Nanobody variants against a Bacillales excinuclease

Target, an excinuclease from Bacillales: MNTRYKITRLNEQEEPMLTLEDLQQFFSTQSDFTYEDAFVSRNQEGVEMRIKGDFFMWHVDQVKVPFRFFDGELYVAISHPVIEEKMKEIAAALDAVYVEG

Starting nanobody, numbered sequentially rather than by an antibody scheme: ELQLVESGGGLVQAGGSLTVSCAASGRTFSDIVMGWSRQAPGKERELVAVIMFGGIIQYADTVKGRFTISRDNAKNTLYLQMNSLKPEDTAMYYCAAADLDSNYQFYWGQGTQVTVSG

All structures and effects on binding described here are computed predictions, not measurements.

1. The starting design is the first baseline, and it has no reliable pose from which to read contacts. If F106N in the binder's CDR3 is the only difference, does predicted binding remain the same? No, it increases, and this variant becomes the baseline. N106 hydrogen-bonds to the backbone of target S41, R42, N43 and V47 and to the S41 side chain. A small amide probably suits the exposed polar groups of these strands.

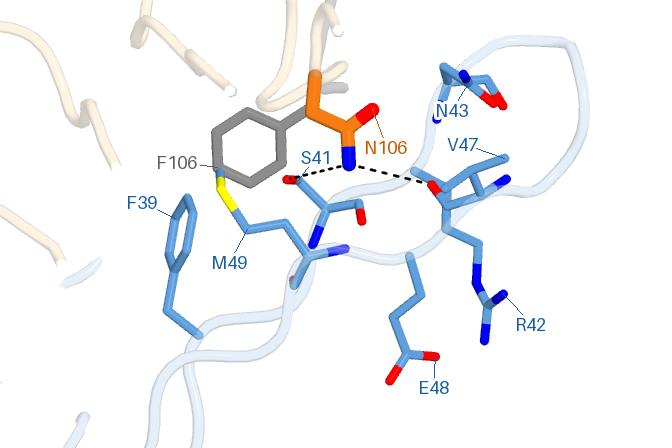
F106N near target S41, R42, N43 and V47, with the old side chain gray, the new one orange and target residues blue. These views use one predicted model apiece and draw its polar contacts as dashes; only those that persist from model to model count as bonds in the text.

2. Binder Q58 in CDR2 hydrogen-bonds to target R68 and the K52 backbone, while binder N106 bonds along target S41 to N43. If we swap in Q58D and N106F, is the binder expected to hold on any differently? Yes, it loses much of its hold. No dependable pose emerges. Removing two hydrogen-bonding amides may be responsible, though their effects cannot be separated.

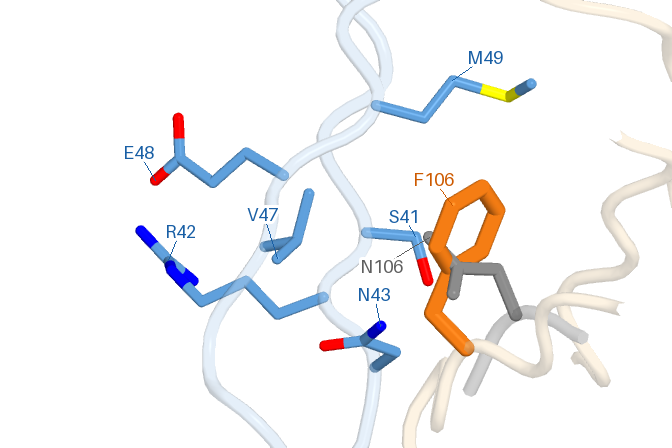
N106F beside target S41, N43, V47 and M49.

3. Binder D31 in CDR1 forms a salt bridge with target R4, and binder Y104 in CDR3 rests against target F39, K64 and P66. Do D31N and Y104D together reduce the modelled hold? Yes, the hold is reduced. N31 hydrogen-bonds to target N2 instead, and D104 only grazes target R42. The loss of either set of old contacts could contribute.

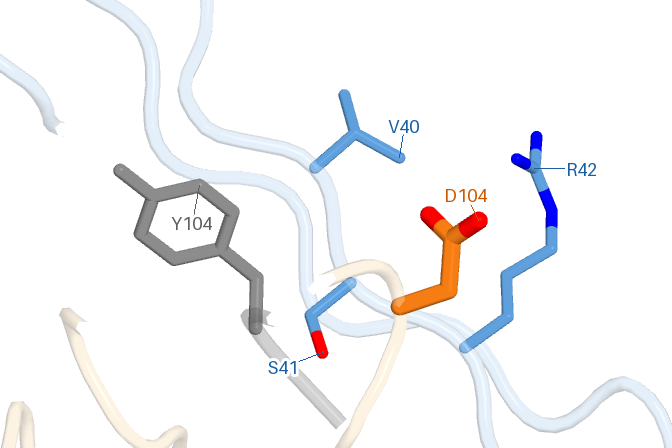
Y104D near target V40, S41 and R42, with the old binder laid onto the new pose.

4. Binder V50 in CDR2 touches target I51, and binder Q105 in CDR3 just reaches target R42. Where does a variant with V50R and Q105T land relative to the baseline? Far below it in the prediction. Its pose is uncertain, but a long, charged arginine plausibly fits badly where valine meets a nonpolar side chain. Q105T may also play a part.

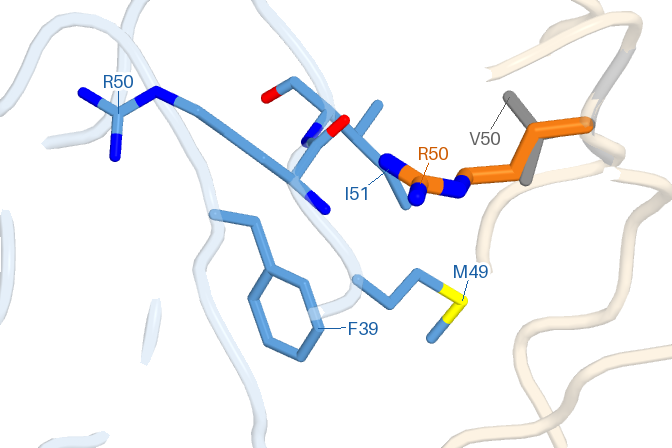
V50R laid onto the earlier pose, near target F39, M49 and I51.

5. Besides contacting target F39 and P66, binder Y104 hydrogen-bonds to target S41 and the K64 backbone. With Y104D as the only difference, does predicted binding stay the same? No, it decreases, so this replacement is unfavorable even without D31N. The binder cannot be placed reliably. A negative charge may be poorly accommodated beside a phenyl ring and a backbone carbonyl.

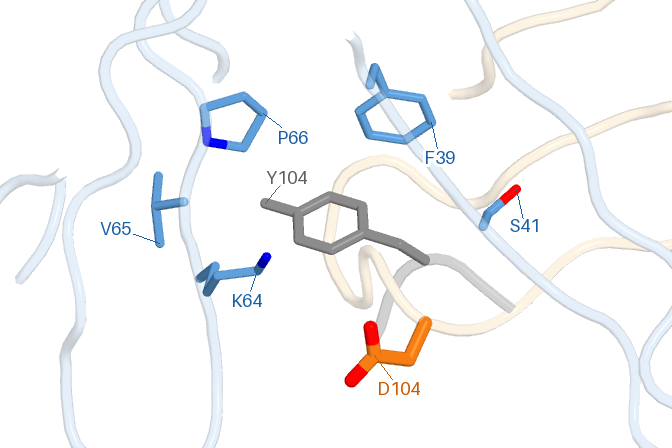
Y104D laid onto the earlier pose, near target F39, K64 and P66.

6. Binder Q58 links target R68 and the K52 backbone. If we swap in Q58H, does the modelled hold change? Yes, it weakens greatly, and no trustworthy pose remains. Histidine can form hydrogen bonds too, but its rigid ring probably cannot reach both partners as flexible glutamine does.

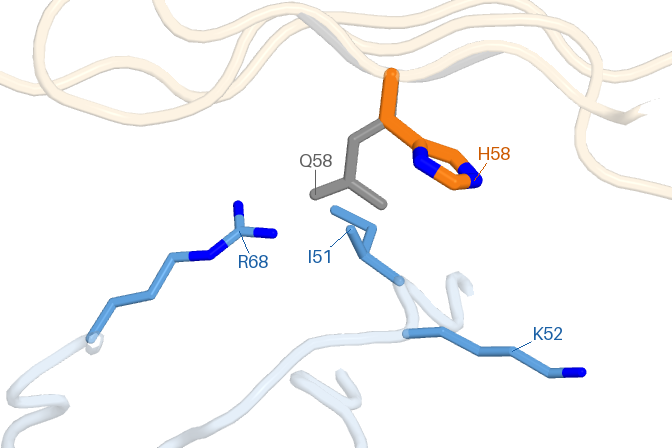
Q58H laid onto the earlier pose, near target I51, K52 and R68.

7. Binder I56 in CDR2 nestles against target R68, F70 and Y75. Does I56V reduce how well the binder is predicted to hold on? Yes, the hold is reduced. The pose is too uncertain to show new contacts, but valine, one carbon smaller, may leave this largely aromatic patch underfilled.

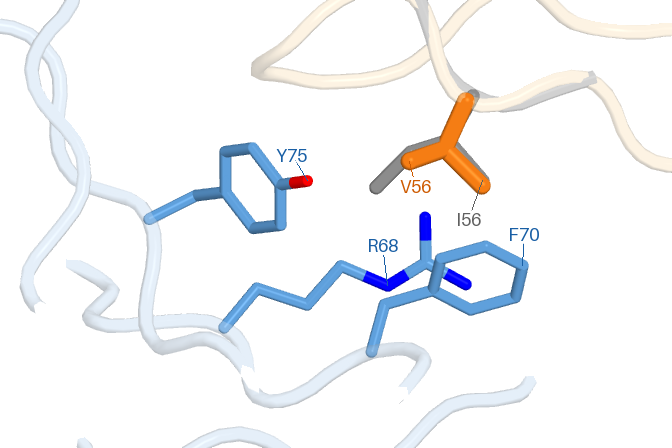
I56V beside target R68, F70 and Y75.

8. Binder Y104 covers target F39, K64 and P66, and binder N106 bonds to target S41, N43 and V47. Where do Y104N and N106Y put predicted binding relative to the baseline? Far below it, with no settled pose. Tyrosine may be too bulky at position 106, although the pair does not isolate that effect.

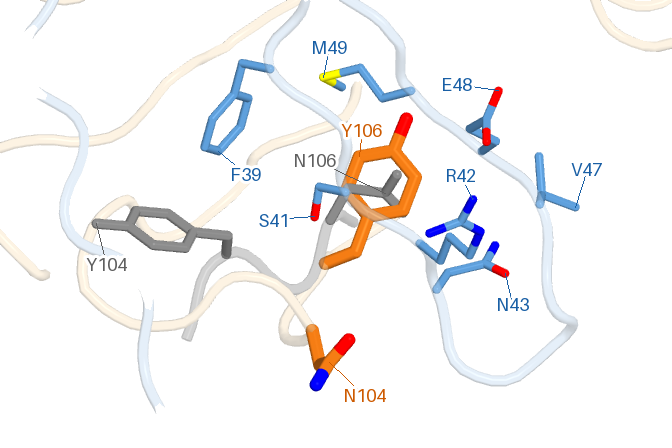
Y104N and N106Y near target F39, S41, N43 and M49.

9. Binder D31 pairs its charge with target R4. If D31I is the only difference, is binding expected to remain the same? No, it increases, and D31I is carried forward. I31 only brushes target R4, while binder V33 gains contact with target M49 and I51, and binder F53 with target V76. The salt bridge appears dispensable, and the benefit may come from better seating of the nearby loops.

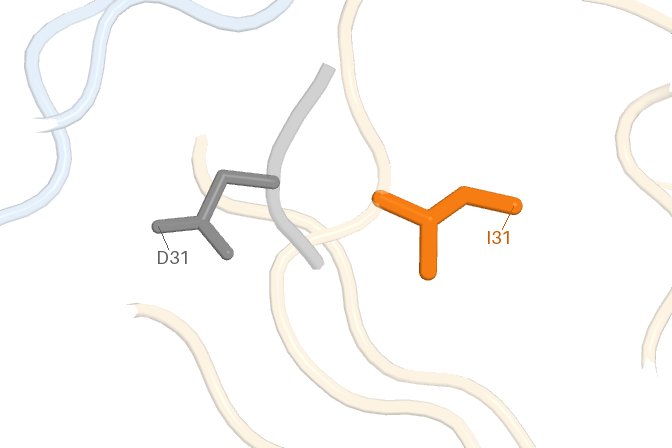
D31I with the old binder laid onto the new pose and no target residue close enough to draw.

10. In this baseline, binder Q58 still bonds to target K52 and R68, and binder N106 to target S41, N43 and V47. If we now swap in Q58D and N106F, does the predicted hold differ? Yes, it falls sharply. D58 makes a salt bridge with target R68 but loses the K52 bond, and F106 spreads over both target strands without side-chain hydrogen bonds. The new contacts apparently fail to make up for the old ones.

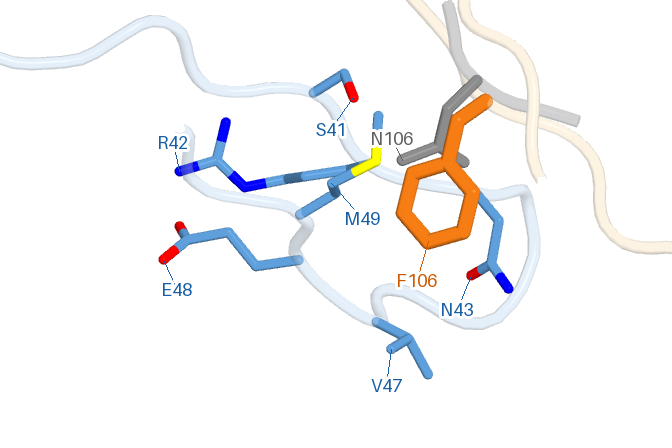
N106F beside target S41, R42, N43 and V47.

11. Binder D101 in CDR3 lightly touches target S79, while binder Q58 bridges target K52 and R68. Do Q58Y and D101S lessen the computed hold? Yes, by a large margin. Neither new residue keeps a stable contact, the pose shifts, and binder N106 loses a hydrogen bond to target S41. Losing glutamine is a plausible cause, given Q58H, but D101S may contribute.

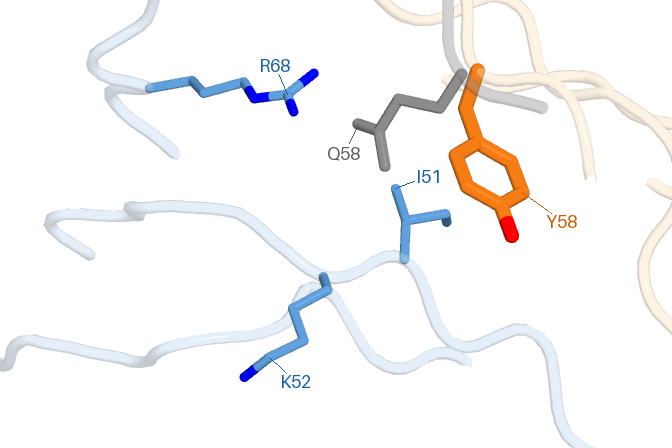
Q58Y near target I51, K52 and R68.

12. Binder F53 in CDR2 sits among target P66, R68 and Y75 to A77, and binder N106 bonds to target S41, N43 and V47. Where does the variant with F53Y and N106Q land? Far below the baseline in predicted binding. Y53 touches target R4, Y75 and A77, and Q106 keeps hydrogen bonds only to the backbone of target S41 and V47. Binder I56 and Q58 also lose contacts, suggesting that one or both larger side chains displace CDR2.

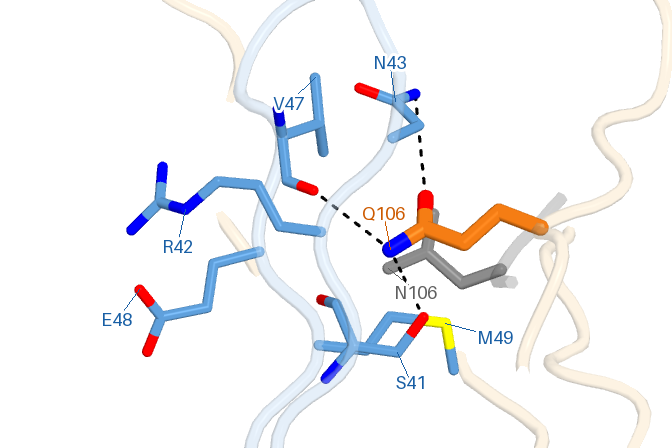
N106Q beside target S41, N43, V47 and M49.

13. Binder Y104 lies against target F39 and K64 to P66, and binder N106 bonds along target S41 to N43. If Y104N and N106F are the only differences, does predicted binding remain the same? No, it increases, and both enter the baseline. N104 touches target F39 and hydrogen-bonds to S41 and the K64 backbone. F106 covers target S41 to N43 and V47 to M49, while binder F29 gains contacts with target M1 and N2. The smaller residue at 104 may let the loop accommodate phenylalanine at 106.

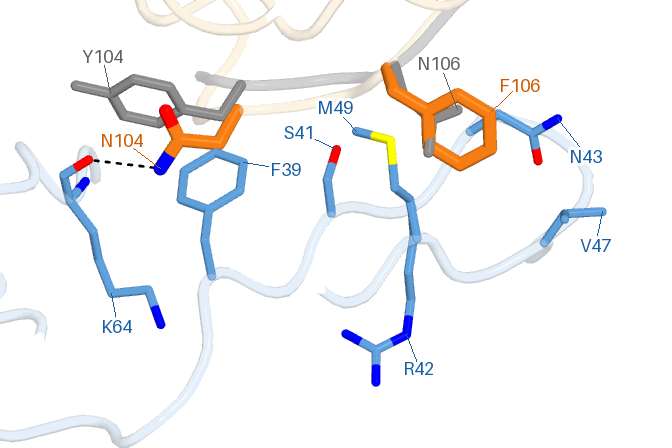
Y104N and N106F near target F39, S41, M49 and K64.

14. Binder F29 in CDR1 contacts target M1, N2 and S79, and binder A98 in CDR3 touches target F39. If we swap in F29Y and A98V, is the binder predicted to hold on differently? Yes, it holds on better, and both replacements are kept. Y29 retains the backbone bonds to target N2 and the contact with S79, and V98 still meets target F39. Valine may fill that space more fully, but the contacts do not clearly explain the gain.

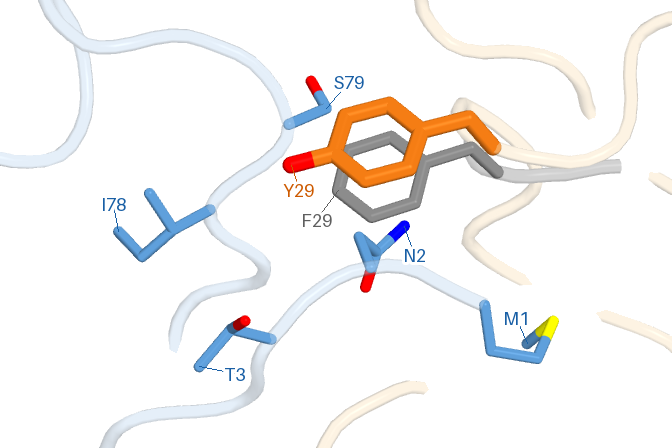
F29Y near target M1, N2 and S79.

15. Binder I56 still fits against target R68, F70 and Y75. Does I56W reduce the expected hold? Yes, it does. W56 contacts target I51 and R68, leaving F70 and Y75, and binder M52 and Q58 lose interactions with target R68. Together with I56V, this suggests a site sized for isoleucine.

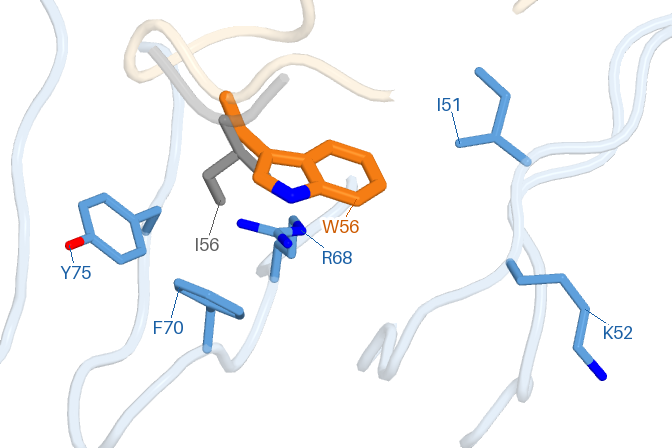
I56W near target I51, R68, F70 and Y75.

16. Binder S30 in CDR1 skims target N2 and S79, and binder F106 lies across the target strands bearing S41 and V47. Where do S30G and F106N place the variant relative to the baseline? Above it in the prediction, so it becomes the baseline. G30 scarcely meets target N2, while N106 hydrogen-bonds to target S41, N43 and V47. The backbone of binder I31 also gains a bond to target R4. The restored amide, glycine's flexibility or both could be responsible.

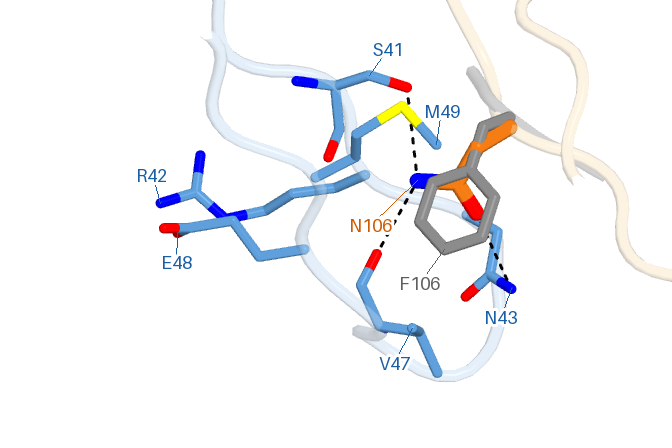
F106N beside target S41, N43 and V47.

17. Binder I31 bonds through its backbone to target N2 and R4, and its CDR1 neighbor I32 leans on target F39 and P66. If I31E and I32M are the only differences, does computed binding remain the same? No, it decreases greatly. E31 touches target N2 and R4 without those bonds, M32 has no lasting contact, and binder Y29 loses contacts with target M1 and N2. The pair probably unseats CDR1.

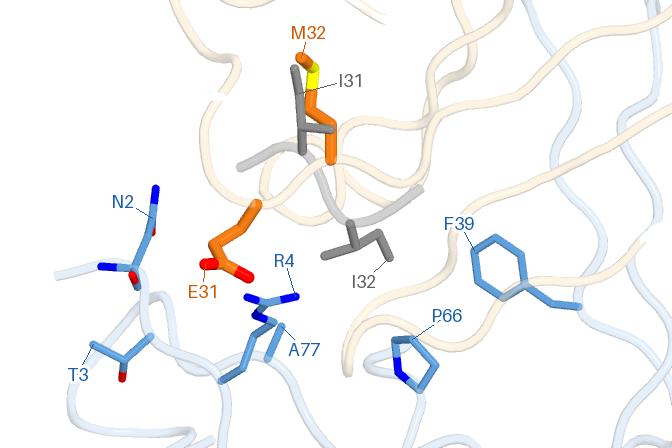
I31E and I32M near target N2, R4, F39 and P66.

The best design overall is variant 16, which is predicted to bind far better than the start. It carries F29Y, S30G, D31I, A98V, Y104N and F106N.

Its sequence: ELQLVESGGGLVQAGGSLTVSCAASGRTYGIIVMGWSRQAPGKERELVAVIMFGGIIQYADTVKGRFTISRDNAKNTLYLQMNSLKPEDTAMYYCAAVDLDSNNQNYWGQGTQVTVSG

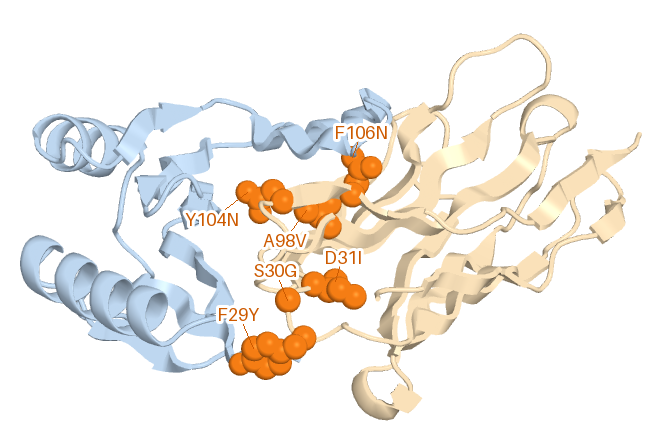
The final complex, with the target pale blue, the binder pale orange and side chains that differ from the start shown as orange spheres.

Against this target, the predictions favor neutral amides where the binder meets exposed backbone: Q58 for target K52 and R68, N104 for target S41 and K64, and N106 for target S41, N43 and V47. Phenylalanine is also workable at 106 alongside N104.

They favor well-fitted nonpolar side chains between these polar anchors. Binder I32 and V98 meet target F39, binder V50 meets target I51, and binder F53 and I56 cover the patch around target R68 and Y75. In CDR1, the favored arrangement is an aromatic residue at 29 and isoleucine at 31, with their backbones bonded to the target's N-terminal segment.

The predictions argue against aspartate at binder position 104, histidine at 58, and valine or tryptophan at 56. Arginine at 50, aspartate or tyrosine at 58, tyrosine at 53, glutamine or tyrosine at 106, and E31 with M32 also look unfavorable, though that evidence comes only from paired replacements.